# Side-chain swaps in a minibinder against a DUF3168 protein

The binder covered a mostly helical surface of a DUF3168 domain-containing protein from Sphingomonas, where a strip of nonpolar side chains ran between charged residues and neighboring loops. All structures and outcomes here came from computation, and none was measured in the laboratory.

Target sequence: MMSATIALQEALVAKLNNGGQLSGIYHDAPARAQYPYAVLNCSDERDWSCKQRQGREIALQLVLWDEWPSRLLTLENLIEVELGSFEAGADWHLSTMVLTGKRRSRDPGGPWSCMFELRARLIETTVSSAA

Starting minibinder, 82 residues: QHFSESDASAFFRRRRRRRKRRLRRQIASLRRLLRAQDRQARAGAGSRGYSPADRRWDKRFRERLIRLLRRLERQLRRASDQ

Here is the predicted structure of the unmutated complex.
Amino acid sequence: MMSATIALQEALVAKLNNGGQLSGIYHDAPARAQYPYAVLNCSDERDWSCKQRQGREIALQLVLWDEWPSRLLTLENLIEVELGSFEAGADWHLSTMVLTGKRRSRDPGGPWSCMFELRARLIETTVSSAA
Amino acid sequence: QHFSESDASAFFRRRRRRRKRRLRRQIASLRRLLRAQDRQARAGAGSRGYSPADRRWDKRFRERLIRLLRRLERQLRRASDQ
Repeated sequence: MMSATIALQEALVAKLNNGGQLSGIYHDAPARAQYPYAVLNCSDERDWSCKQRQGREIALQLVLWDEWPSRLLTLENLIEVELGSFEAGADWHLSTMVLTGKRRSRDPGGPWSCMFELRARLIETTVSSAA
Repeated sequence: QHFSESDASAFFRRRRRRRKRRLRRQIASLRRLLRAQDRQARAGAGSRGYSPADRRWDKRFRERLIRLLRRLERQLRRASDQ
């Protein structure tokens, strides 16, 4: 069984890459990544198990980068819609996905960014204990 | 441990209502985004620095929005039929 964090990250990458809108999704952006691109990282992971099923609560940061602020805004809006219709794969049921924070910033003369702070709660799709 | 038929029915009705509300919100947001994208693409066509690559990106993005909208509308129909 794939870990909840890996399953969530892989599902997000697959969802966000659909349609070819981003040049890449990275854990560490290369120095010459083409805009727009994203950086995705897990910042925290906690037990969220119930009596019969393993559960995880995962905090993620997704940062979008673009030189065009209007294009960045359209991507932001699409991502918010897609996060609401998201599935984490066969091993994990996505119980919740919540946008807990969003911050936009701009480097002077440089690119624009938007950071999404996300919290996901996942429950394994099968009973973990062998009865 | 007693479980009544009316409790199960109420539970499924509440789940269905929540799912339908979420879908309707998403569809509304996506329709607004599609309108905004159309306005932006028209404005971009007259802007300096708007390249053929930018035009192709806008077209692919619009197509993606339409596919997502159609998918969500199908899901809403399914939720309504249950």

The binder's first helix laid Gln26, Leu33 and Gln40 along the target from Val81 to Ser70. Its second helix ran from target Arg71, past Gln21 and Leu78, to Glu82. Every swap was made in the binder, and each variant was compared with its parent, the best design up to that point.

## 1. R22N, S29Y and Q40L

In the first helix, Arg22 had hydrogen-bonded to the backbone of target Gly84, Ser29 had grazed target Val81, and Gln40 had hydrogen-bonded to target Ser70. The model indicated that these swaps weakened the interface, and they were dropped. The variant could not be placed reliably on the target, so no new contacts could explain the loss.

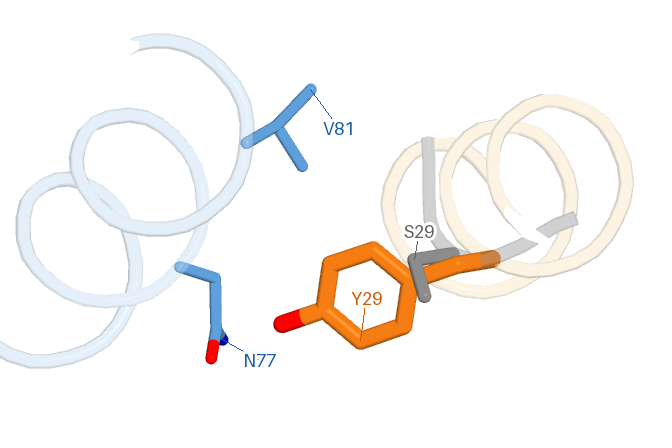
S29Y is shown with target Asn77 and Val81, the old side chain in gray, the new in orange and target residues in blue. These views use one predicted model apiece and draw its polar contacts as dashes; the discussion ignores those that don't recur across predictions.

## 2. R64F

Arg64, in the second helix, had hydrogen-bonded to the target backbone at Lys15 and Asn18, lain against Asn18, Gln21 and Leu78, and formed a salt bridge with Glu82. Relative to the parent, R64F was predicted to favor complex formation strongly, and it was carried forward.

Phe64 rested on target Asn18 and Gly19. Binder Gln26 and Asp54 gained hydrogen bonds to target Ser85 and Trp68, respectively, while binder Leu65 and Leu68 lost their packing. A flat ring probably suited the exposed backbone around the glycine better than a flexible, charged chain did.

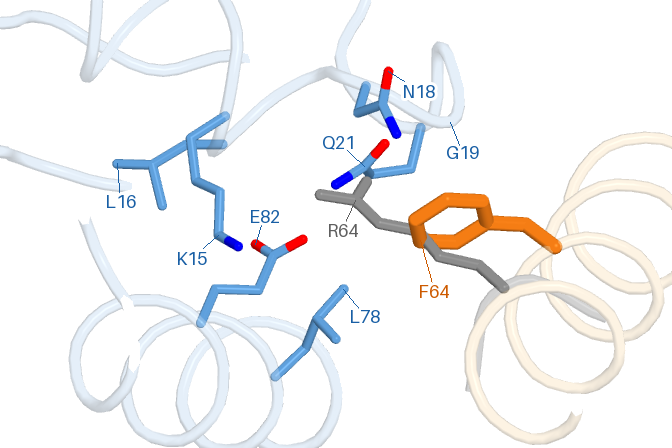
R64F is shown with target Lys15, Asn18, Gly19, Gln21, Leu78 and Glu82.

## 3. S29H and G49K

Binder Ser29 had only brushed target Val81, and Gly49, in the loop between the helices, had barely reached target Trp68. The pair was a predicted loss for binding and was discarded. His29 and Lys49 packed against those same residues, but binder Gln26 lost its hydrogen bonds to target Val81 and Ser85. The added bulk may have cost more in polar contacts than it returned in packing.

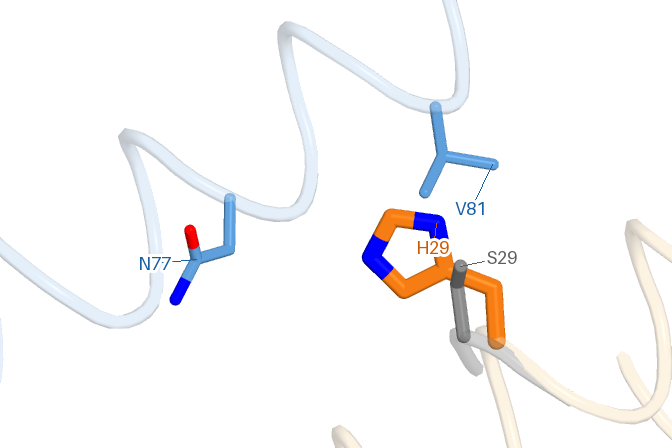
S29H is shown with target Asn77 and Val81.

## 4. L30Y and F64L

Leu30, in the first helix, had leaned on target Val81, and Phe64 on target Asn18 and Gly19. In the model, these swaps greatly weakened the interface, so the parent stayed.

Tyr30 met target Leu78 and Val81 and hydrogen-bonded to Glu82, while Leu64 lay on target Gly19 and Gln21. Binder Gln26 lost target Val81, and binder Leu33 lost target Thr74. Crowding at position 30 or removal of the ring at 64 could each have been responsible.

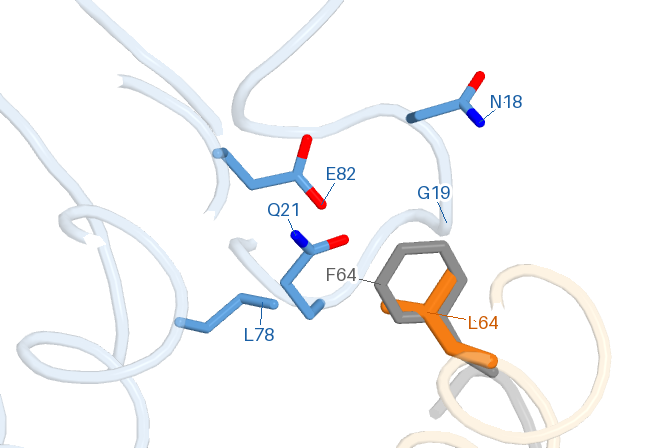
F64L is shown with target Asn18, Gly19 and Gln21.

## 5. R48K and Y50N

In the binder's loop, Arg48 had skimmed target Trp68 and Tyr50 had packed against it. The swaps seemed to leave predicted complex formation about unchanged relative to the parent, which was retained.

Lys48 stayed at the margin and Asn50 made no lasting contact. Binder Ser47 picked up target Pro69 and Ser70, while binder Gln40, Asp54 and Phe61 gave up contacts. These changes may have offset one another.

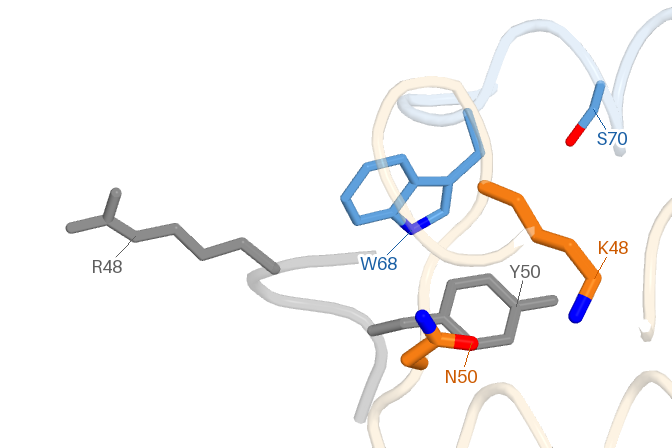
R48K and Y50N are shown with target Trp68 and Ser70, the old binder laid onto the new pose.

## 6. L30A, Q40G and W57Y

Binder Leu30 had contacted target Val81, and Gln40 target Ser70. Trp57, in the second helix, had sat among target Gln21, Pro36, Arg71 and Leu75, hydrogen-bonding to the Gln21 backbone. The combination was a large predicted loss for binding and was dropped. No dependable pose emerged. Shrinking three interface side chains together plausibly removed too much contact surface.

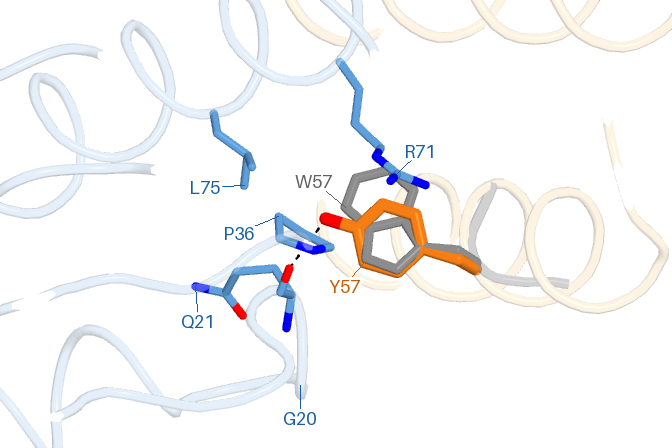
W57Y is shown with target Gln21, Pro36, Arg71 and Leu75.

## 7. A36L and Q40G

In the first helix, Ala36 had made no consistent contact, and Gln40 had rested on target Ser70. According to the model, the pair strengthened the interface, and this variant became the parent.

Leu36 reached target Leu73 and Thr74, whereas Gly40 hardly touched Ser70. The leucine probably covered nonpolar surface that alanine was too short to reach, although neither swap was tested alone.

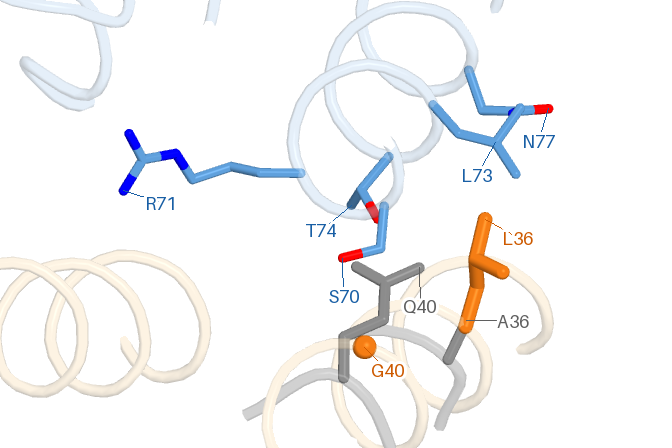
Q40G and A36L are shown with target Ser70, Leu73, Thr74 and Asn77.

## 8. Q26S, L36Q and L65F

Binder Gln26 had packed on target Val81 and hydrogen-bonded to Ser85. Leu36 had covered target Leu73 and Thr74, and Leu65, in the second helix, again lay on target Leu78. Compared with the parent, the swaps were predicted to disfavor complex formation strongly and were rejected. The variant's placement was uncertain. Shortening at 26, polarity at 36 and bulk at 65 were all possible causes.

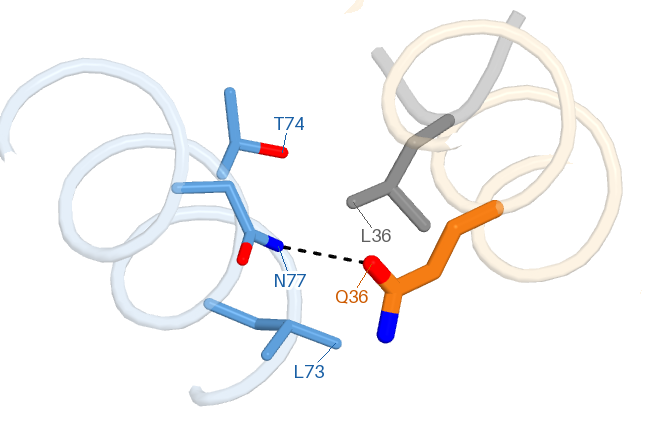
L36Q is shown with target Leu73, Thr74 and Asn77.

## 9. R22Q, L33G and Q37K

Binder Leu33 had nestled against target Thr74, Asn77 and Leu78. In the same helix, Arg22 had lightly touched target Gly84 and Ser85, and Gln37 target Thr74. The set was a large computed loss for binding and was not kept. No trustworthy arrangement was found. Glycine at 33 would remove a central side chain and could loosen the helix, but its effect was not isolated.

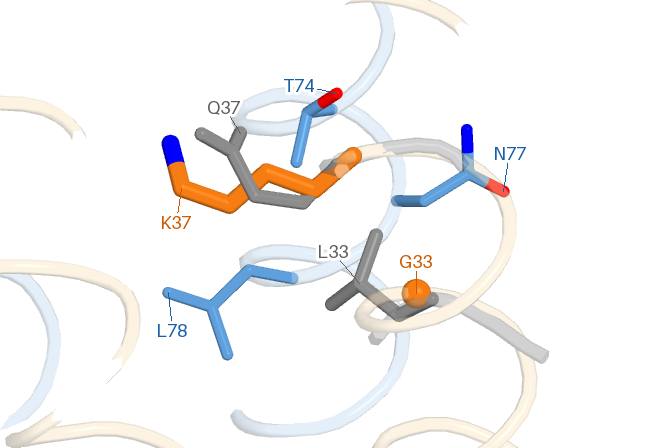
L33G and Q37K are shown with target Thr74, Asn77 and Leu78, the variant laid onto the parent's pose.

## 10. L30F, L36K and L65Y

Binder Leu30 had grazed target Leu78 and Val81, Leu36 had covered target Leu73 and Thr74, and Leu65 had met target Leu78. The model reported a much weaker interface, and the parent stood. Without a reliable pose, the cause remained open. The rings may have crowded target Leu78, or lysine may have fitted poorly on a largely nonpolar patch.

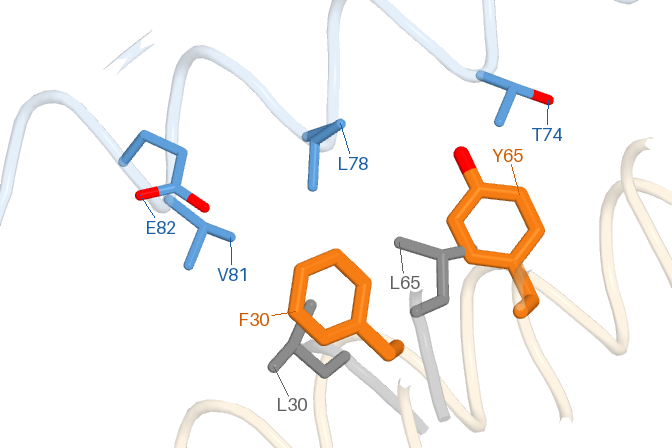
L65Y and L30F are shown with target Thr74, Leu78, Val81 and Glu82.

## 11. L36R and R48Y

Binder Leu36 had lain across target Leu73 and Thr74, while Arg48 had just reached target Trp68. Relative to the parent, the pair appeared to disfavor modelled complex formation sharply and was set aside.

Arg36 kept only target Leu73, and Tyr48 remained peripheral. Binder Phe61 lost target Leu75, although Phe64 gained target Leu78. A charged group likely replaced leucine poorly at 36, but the loop swap may also have contributed.

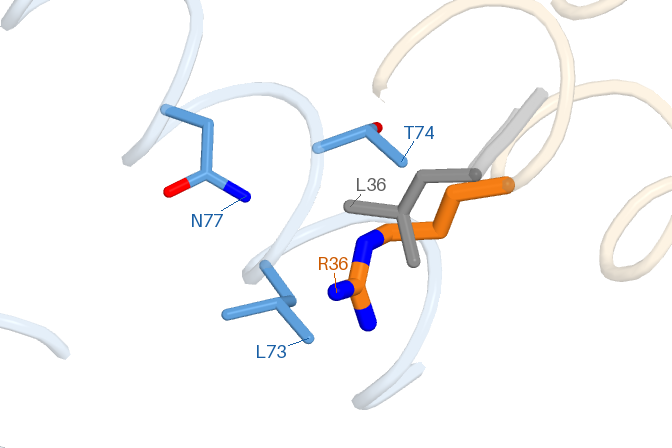
L36R is shown with target Leu73, Thr74 and Asn77.

## 12. R48M and L65M

Binder Arg48 had made glancing contact with target Trp68, and Leu65 had packed against target Leu78. The two methionines were a large predicted loss for binding and were discarded.

Met48 still only brushed Trp68, and Met65 held no steady contact. This did not explain the size of the loss, since the Leu65 contact had also disappeared in the much improved variant 2.

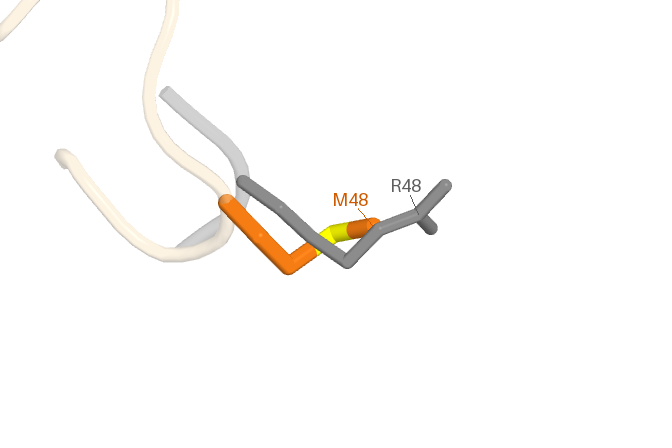
R48M is shown with no target residue near enough to be drawn.

## 13. R22N, F64Y and L68K

Binder Arg22 had skirted target Gly84 and Ser85, and Phe64 had rested on target Asn18 and Gly19. Leu68, a turn further along the second helix, had scarcely touched target Leu78 and Glu82. The model indicated that the swaps strengthened the interface, and all three were carried forward.

Tyr64 kept the ring's packing and added a hydrogen bond to target Asn18. Lys68 formed a salt bridge with target Glu82, despite the like charge of target Lys15 nearby, and Asn22 had no stable contact. The new polar pairings were a plausible source of the gain, though their shares were unknown.

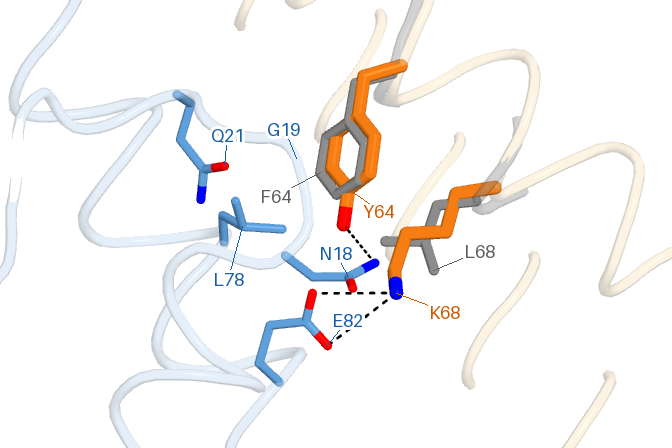
F64Y and L68K are shown with target Asn18, Gly19, Leu78 and Glu82.

## 14. L33A and G44N

Binder Leu33 had packed against target Thr74, Asn77 and Leu78, while Gly44, late in the first helix, had no regular partner. Against the parent, these swaps were predicted to disfavor complex formation and were dropped.

Ala33 barely reached target Thr74 and Asn77, and binder Leu36 lost Thr74. Asn44 lay against target Trp68 and hydrogen-bonded to Ser70. These and other added contacts apparently did not make up for the thinner central packing.

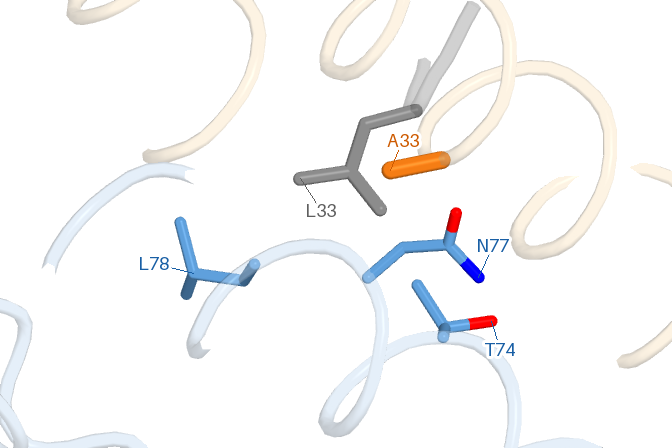
L33A is shown with target Thr74, Asn77 and Leu78.

## 15. L33M and D54Y

Binder Leu33 had occupied the same central site. Asp54, early in the second helix, had formed a salt bridge with target Arg71 and both packed on and hydrogen-bonded to target Trp68, near the like-charged Glu67. The pair was a large computed loss for binding and was rejected.

Met33 missed target Thr74, and binder Leu36 lost target Leu73 and Thr74. Tyr54 touched target Trp68 and Arg71 without the hydrogen bond or salt bridge. Either the disturbed packing or the lost polar pairing could account for the result.

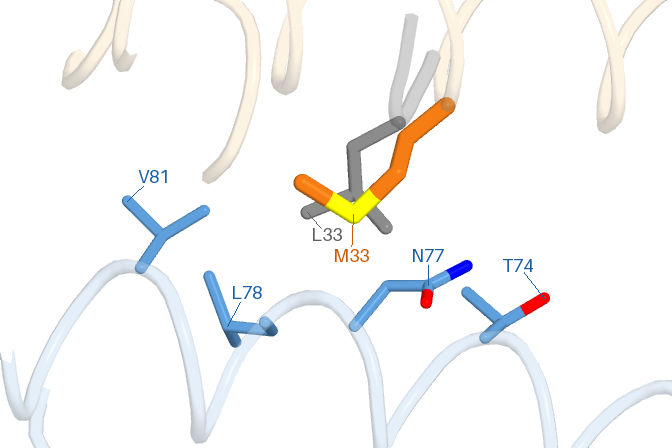
L33M is shown with target Thr74, Asn77, Leu78 and Val81.

## 16. W57Y

Binder Trp57 had filled the space among target Gln21, Pro36, Arg71 and Leu75 and hydrogen-bonded to the Gln21 backbone. In the model, this single swap greatly weakened the interface, so tryptophan was retained.

Tyr57 preserved the hydrogen bond but no longer reached target Leu75. Binder Tyr64 also exchanged its packing on target Asn18 for contacts with Leu78 and Glu82. The site probably needed the larger indole ring, an interpretation consistent with variant 6.

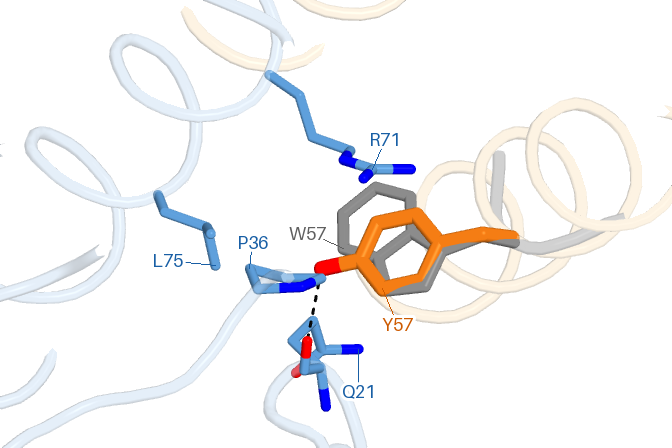
W57Y is shown with target Gln21, Pro36, Arg71 and Leu75.

## 17. S29H and K68L

Binder Ser29 had lightly contacted target Val81, and Lys68 had paired with target Glu82 near Lys15. Relative to the parent, the swaps seemed to disfavor predicted complex formation and were not adopted.

His29 packed on target Val81, while Leu68 only grazed target Leu78. Losing the salt bridge was a plausible cause, but S29H had also accompanied the loss in variant 3, so either swap may have mattered.

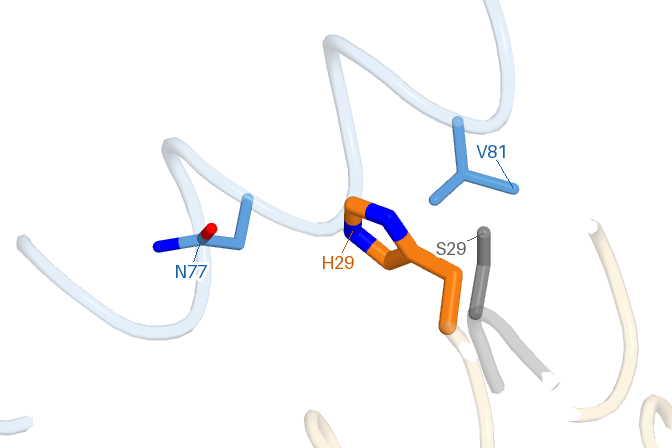
S29H is shown with target Asn77 and Val81.

## The final design and the target's preferences

Variant 13 was the best design overall, with a predicted interface that was confidently placed and far better than at the start. It differed from the starting sequence by R22N, A36L, Q40G, R64Y and L68K.

Final sequence: QHFSESDASAFFRRRRRRRKRNLRRQIASLRRLLRLQDRGARAGAGSRGYSPADRRWDKRFREYLIRKLRRLERQLRRASDQ

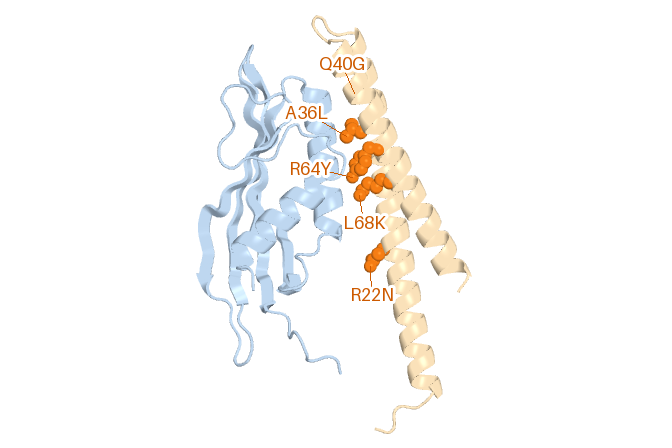
The whole final complex is shown with the target pale blue, the binder pale orange and side chains that differ from the start as orange spheres.

The predictions favored a nonpolar center, with binder Leu33, Leu36 and Phe61 covering the target helix from Leu73 to Leu78, although Phe61 itself was never varied. The clearest evidence came from single swaps, which favored tryptophan at 57, reaching target Leu75, and an aromatic ring at 64 against target Asn18 and Gly19.

Around that center, the favored design used matched polar groups: aspartate at 54 for target Arg71 and Trp68, tyrosine at 64 for target Asn18, and lysine at 68 for target Glu82. Support for these came only from combined swaps.

The predictions argued against a smaller ring at 57 and, less directly, against replacing leucine at 30, 33 or 65, placing polar or charged residues at 36, or enlarging position 29. New contacts at the edge were generally not favored when established packing or hydrogen bonds were lost in exchange.